Scientist: The target is a beta-lactamase-inhibitor-like PepSY-like domain-containing protein from unclassified Bacteroidota: MSFSFLKKDHKSIPEFINLKLFTFFPRAINIEWNKNQNTFEALFYMDEVELIAKLNDKGELIEYKKNIRKNEIPETVRLKTCEHGEIMSAIAIYFGEKEHYEIIIRQKDLVRYLLILDSQGTLLEKRMV

The starting binder is a nanobody, numbered sequentially along its chain: QVQLQESGGGLVQAGGSLRVSCAASGRTISDLVTAWFRQAPGKEREFLAAMNLREATVYGDSVRGRFTISRDYAKNSVDLQLDGLRPEDTAVYYCAAFLPPYGPSLREPAVYWGQGTQVTVSS

In silico complex, binder last:
Amino acid sequence: MSFSFLKKDHKSIPEFINLKLFTFFPRAINIEWNKNQNTFEALFYMDEVELIAKLNDKGELIEYKKNIRKNEIPETVRLKTCEHGEIMSAIAIYFGEKEHYEIIIRQKDLVRYLLILDSQGTLLEKRMV
Amino acid sequence: QVQLQESGGGLVQAGGSLRVSCAASGRTISDLVTAWFRQAPGKEREFLAAMNLREATVYGDSVRGRFTISRDYAKNSVDLQLDGLRPEDTAVYYCAAFLPPYGPSLREPAVYWGQGTQVTVSS
């Protein structure tokens, strides 16, 4: 799954925000910034994985998302997801002390659904896509 | 743990150049996010430049185009070339190294500071 829809001109990003991103994601490359009011979002790659990170105007890391492979999904989450269909793609979302999983599944009739689960495998949202 | 030692400071005339160096021990420089800062008396510490593990660089607005960050792998150092120096560049120059955790983390990474090297630019 690609985050390319976040591409924006990187002008007006305070340079210390770039330093802060380096400190959280030390192998980040191809960094593209977007500014939303009081937050800065970076689209980048690290270790050939596409990520999005959100920092506040103090340079604190609020949230990040990363594409993950099927085998990187925690077993409890993966088992719950498989009850709904075949896993097509997965994004891990990290914020605070929590993590959620955004997973696209396909059922036998080829209909696709977006699932959002917490780290315990609790289904939070299911919608057709 | 990481230890950092700056060198190369001194007195230089306005318009001149100087190269400051930050030698690291305890870790290979290629495993560290490294940065240079400076602090003049009565002012807050100012960000100058940084380099990540992939050699991507970022510069502070006040020094863009005049300062250049680089690595010297033979010396295990991160260097800052200071060109077009002005009296207002007079400060103690500090290097810093950041060692983030191996896995993904929202935690602030460990930071190590050098003792600083004085750069004085005469008018």

How does it sit?

Colleague: All structures and binding outcomes here come from computation, not experiment. Binder framework residues F37 and F47 rest against target L19, in a helix. CDR1 and CDR2 cover target F22 and the loop around P26. CDR3 reaches from that helix to target Y64 and F95. This design is our first template, the best so far, on which mutations are made.

Scientist: Binder R54 touches target R27 and I29, and binder P100 touches target P26. Is R54P with P100S worth synthesizing for tighter binding?

Colleague: No, predicted binding is far worse, with no reliable pose. Proline may distort CDR2, though this pair alone cannot assign blame.

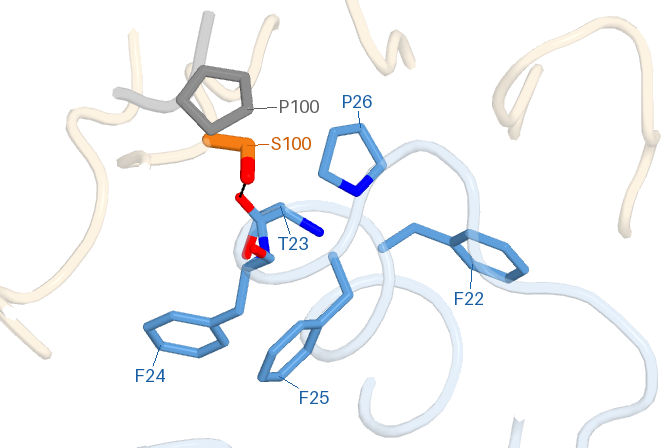
P100S near target T23 and P26, with the old side chain gray, the new one orange and target residues blue. The close-ups each come from a single predicted structure, whose polar contacts are dashed; the description keeps to bonds found in a majority of the models.

Scientist: At those same positions, true or false: R54F with P100N favors binding.

Colleague: False; predicted binding is about the same, so the template stays. Binder F54 keeps both contacts, and N100 hydrogen-bonds to the backbone of target T23 and F24, while binder A56 leaves target F22. Apparently neither original side chain is essential.

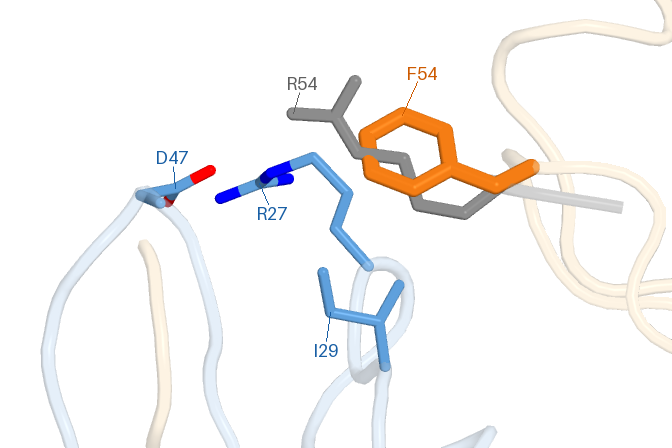
R54F near target R27 and I29.

Scientist: Binder P104 rests on target Y64. Is P104R with R54D a downgrade?

Colleague: Yes, a large predicted downgrade. No dependable pose emerges, so contacts cannot show which new charge matters.

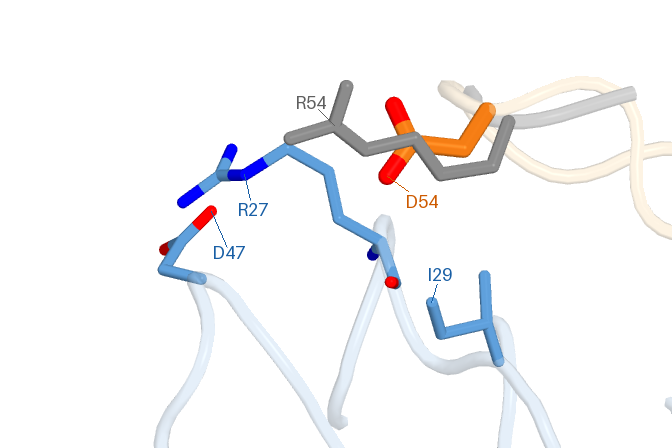
R54D near target R27, I29 and D47.

Scientist: Binder L53 touches target P26 and R27, with a backbone hydrogen bond to P26. Binder F98 covers target L19 and T23. Does L53Q with F98H make a stronger partner?

Colleague: No, a much weaker one is predicted, and its placement is uncertain. Both mutations make hydrophobic contacts more polar, which may be the cost.

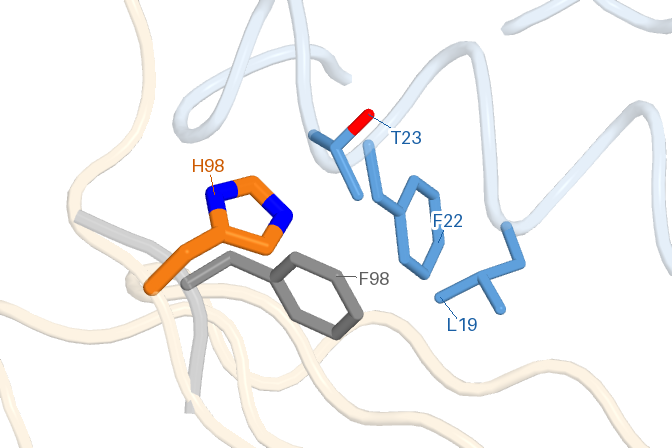
F98H laid onto the template's pose, near target L19 and T23.

Scientist: Binder N52 touches target F22 and P26 and hydrogen-bonds to the P26 and A28 backbone. Binder V58 meets target N18 and F22. Does N52M with V58N bind more tightly?

Colleague: No, modelled binding is far weaker, without a trustworthy pose. Methionine cannot replace asparagine's side-chain hydrogen bonds, a plausible cause, though V58N may contribute.

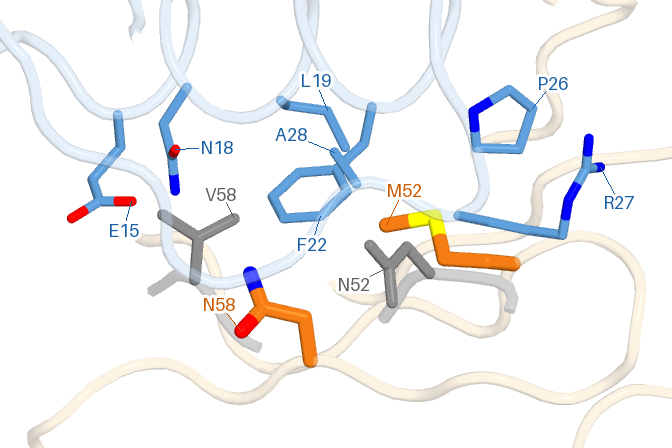
N52M and V58N near target N18, F22, P26 and A28.

Scientist: Binder S105 only grazes target F24, L61 and Y64. Is S105G worth making together with L53F, beside target P26?

Colleague: No, it is expected to bind worse. Binder F53 keeps leucine's contacts, and G105 adds a backbone hydrogen bond to target Y64, so the contacts don't explain the decline.

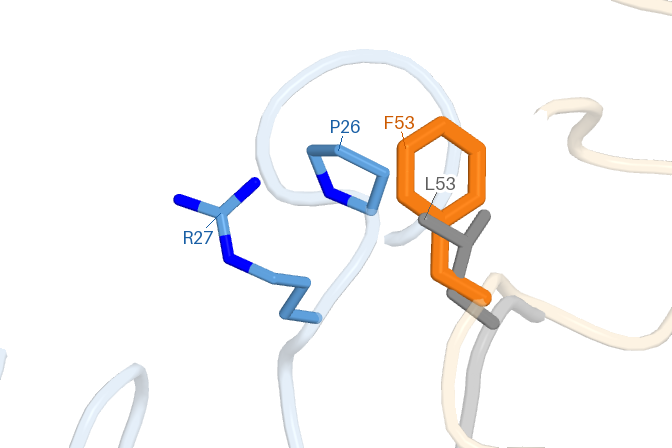
L53F near target P26 and R27.

Scientist: Binder V33 sits against target F22 and P26. True or false: V33K with L53E favors binding.

Colleague: False; the prediction strongly disfavors it and gives no reliable pose. Burying charges around target P26 probably costs too much lost hydration.

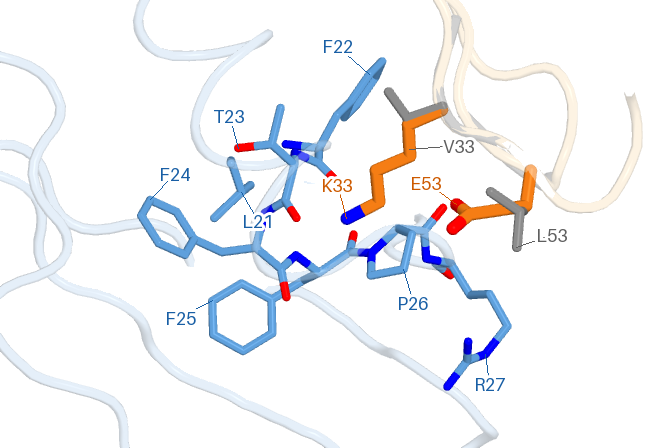
V33K and L53E laid onto the template's pose, near target F22, P26 and R27.

Scientist: Back to binder R54, on target R27 and I29, and binder P100, on target P26. Is R54A with P100S a downgrade?

Colleague: No, a predicted upgrade, and it becomes the template. Binder A54 keeps only target R27. Binder S100 still touches target P26 and hydrogen-bonds to the T23 backbone, while binder Y102 gains a backbone hydrogen bond to target R27. These bonds may help, but neither mutation earns sole credit. The R54P design also carries S100, so its failure points to proline.

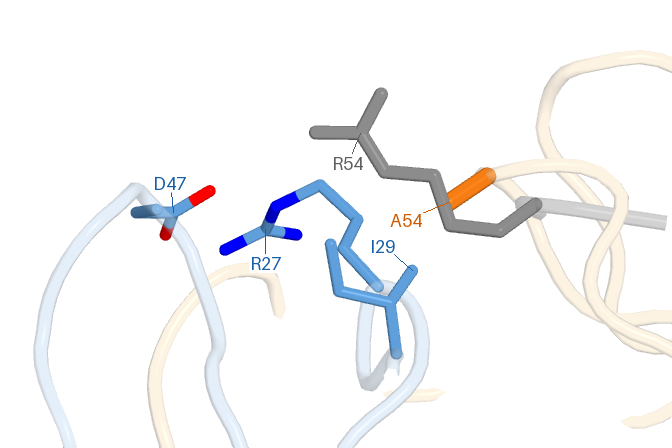
R54A near target R27 and I29.

Scientist: Binder V58 contacts target N18 and F22. Does V58R give a stronger partner than this template?

Colleague: No, a computed equivalent, so valine stays. Arginine retains both contacts and hydrogen-bonds to target N18, perhaps just repaying the cost of ordering a long side chain.

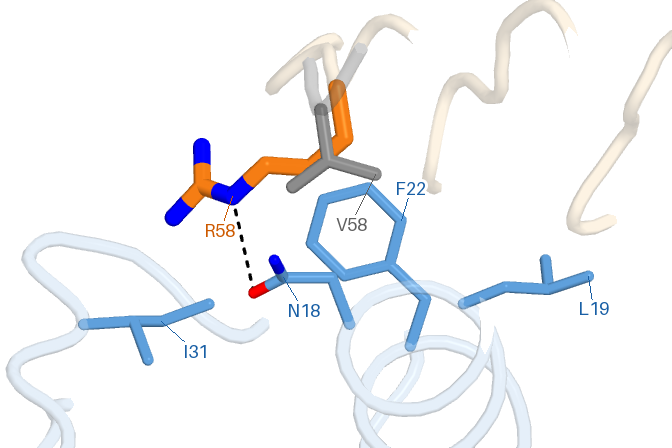
V58R near target N18 and F22.

Scientist: Binder F98 lies on target L19 and T23, and binder Y102 against target R27. Does F98Q with Y102N tighten binding?

Colleague: No, predicted binding is far weaker. Binder Q98 hydrogen-bonds to target T23 but loses L19. Binder N102 keeps the backbone bond to target R27 without the packing. Binder S100 also loses its bond to target T23, and binder P109 its contact there. Smaller polar groups seem unable to replace the rings' coverage.

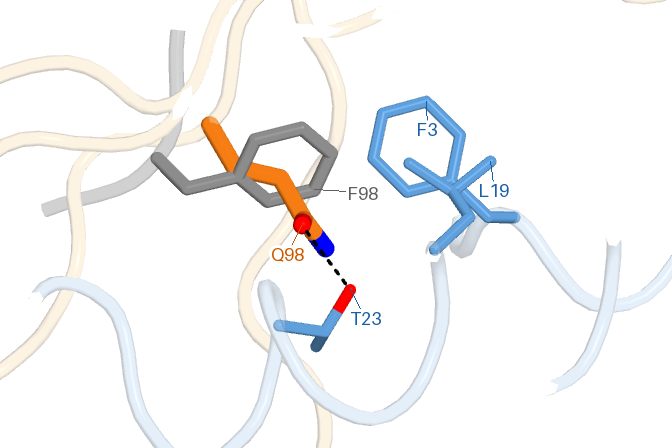
F98Q near target L19 and T23.

Scientist: Binder E108 forms a salt bridge with target K20 and touches F24. Is E108Y worth synthesizing with S105R, at that lightly engaged serine?

Colleague: No, expected binding is much worse, and the pose is unresolved. Losing the salt bridge, crowding by arginine, or both could be responsible.

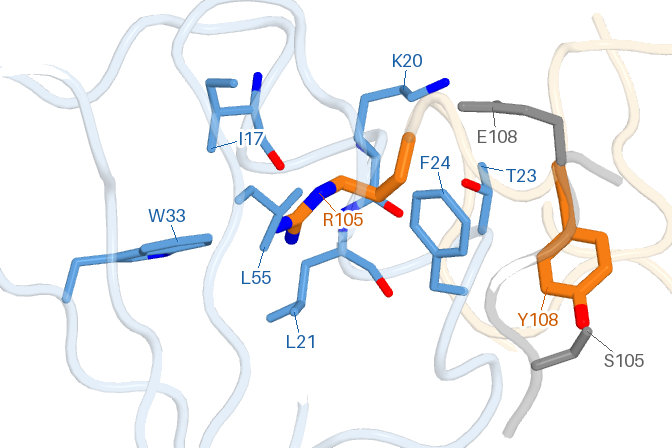
S105R and E108Y laid onto the template's pose, near target K20 and F24.

Scientist: Binder L106 touches target L61, Y64, F95 and G96. True or false: L106R, with F98Y over the target helix, favors binding.

Colleague: False; modelled binding is essentially unchanged, and neither is kept. Binder Y98 preserves the contacts with target L19 and T23. Binder R106 retains target L61 and Y64, loses F95 and hydrogen-bonds to the G96 backbone. The backbones of binder S105 and target F24 also bond. Gains and losses may cancel.

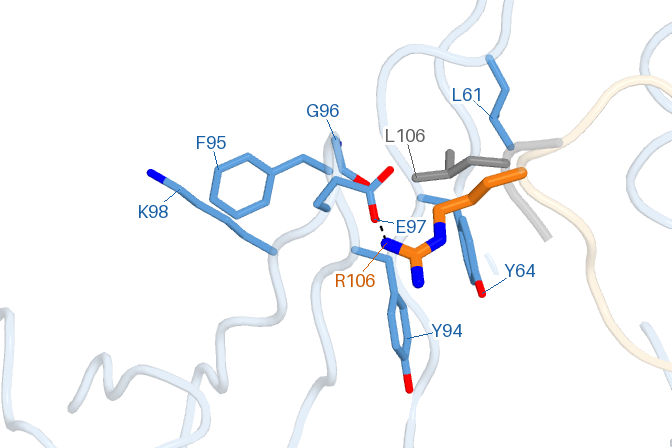
L106R near target L61, Y64 and G96.

Scientist: On that same patch, should L106F alone count as a downgrade?

Colleague: No, it is a predicted upgrade and the new template. Binder F106 gives up target G96 but spans L61, I62, E63, Y64, Y94 and F95. The broader ring probably covers this largely hydrophobic, aromatic surface more fully.

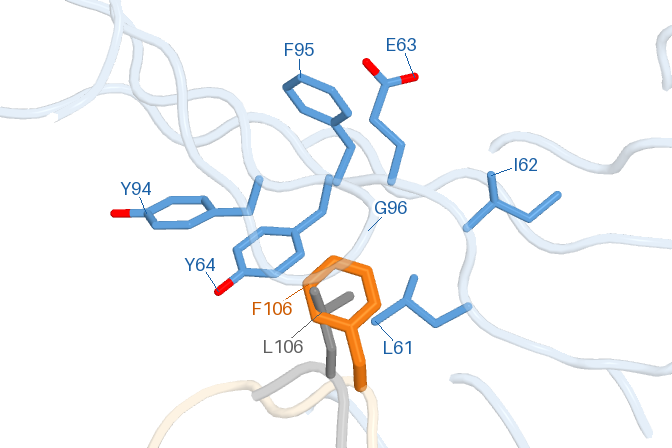
L106F near target L61, Y64, Y94 and F95.

Scientist: Does V58H, replacing the valine against target N18 and F22, make a stronger partner?

Colleague: No, a far weaker one in the prediction, with no credible pose. Since arginine is tolerated, size alone cannot explain it; perhaps a rigid ring fits less easily than a flexible chain.

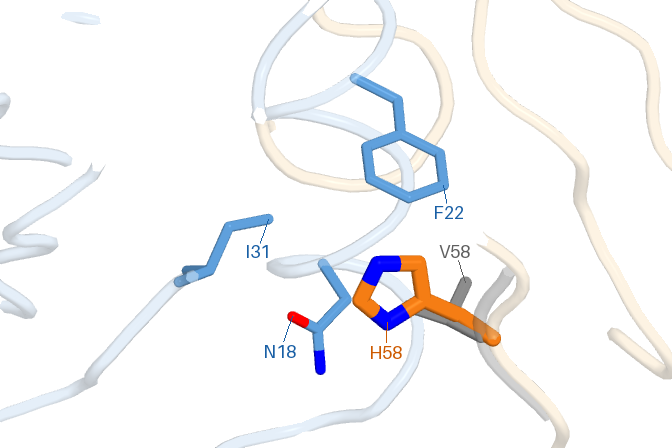
V58H laid onto the template's pose, near target N18 and F22.

Scientist: Binder L53 lies against target P26 and R27, and binder F106 covers the aromatic patch. Does L53G with F106N bind more tightly?

Colleague: No, computed binding is weaker. Binder G53 keeps only its backbone bond to target P26, and binder N106 touches only target L61. Binder N52 also loses its bond to target P26. Reduced packing at either site could account for it.

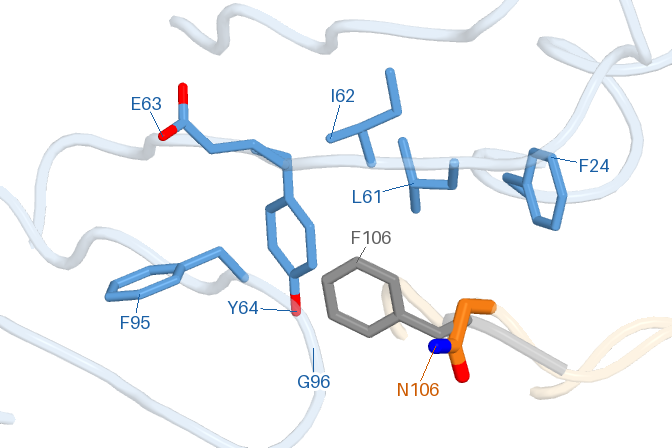
F106N near target L61, Y64 and F95.

Scientist: In the template, binder N52 touches target F22 and P26 and bonds to the P26 and A28 backbone. Is N52V worth making?

Colleague: No, predicted binding is far worse. The pose shifts, and valine keeps only target F22. Binder A50 and A56 leave that residue and binder Y102 stops packing against target R27, although binder P109 gains target F24. Asparagine's hydrogen bonds likely anchor CDR2, consistent with the N52M design.

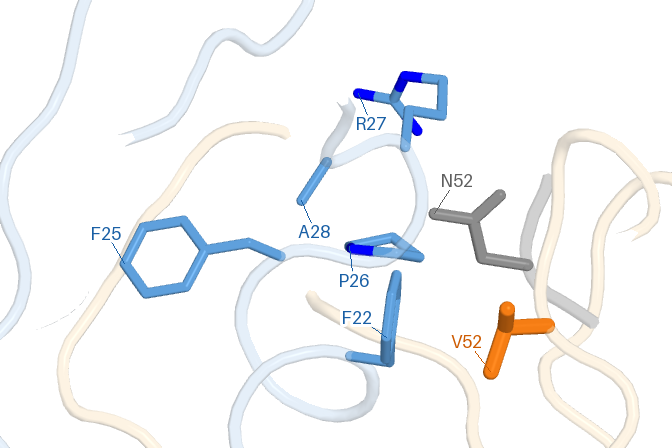
N52V near target F22, P26 and A28.

Scientist: Which design is best overall?

Colleague: The one carrying R54A, P100S and L106F, with a confidently modelled interface and far better predicted binding than the start: QVQLQESGGGLVQAGGSLRVSCAASGRTISDLVTAWFRQAPGKEREFLAAMNLAEATVYGDSVRGRFTISRDYAKNSVDLQLDGLRPEDTAVYYCAAFLSPYGPSFREPAVYWGQGTQVTVSS

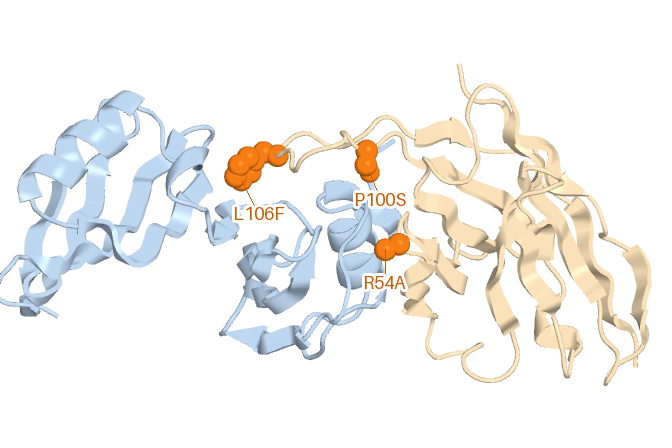
The final complex, with the target pale blue, the binder pale orange, and R54A, P100S and L106F as orange spheres.

Scientist: What does this target want from a binder?

Colleague: The predictions most clearly favor asparagine at binder 52, bonding to the target's loop backbone, and phenylalanine at binder 106, covering the patch around target Y64 and F95. They also favor alanine at binder 54 together with serine at 100.

Paired mutations suggest, less firmly, keeping the binder's hydrophobic V33 and L53, phenylalanine or tyrosine at 98, and E108 opposite target K20. Binder 58 accepts valine or arginine.

The predictions argue against valine at binder 52, proline at 54 and histidine at 58, and against giving up hydrophobic packing for small polar groups. An extra hydrogen bond does not by itself ensure better predicted binding.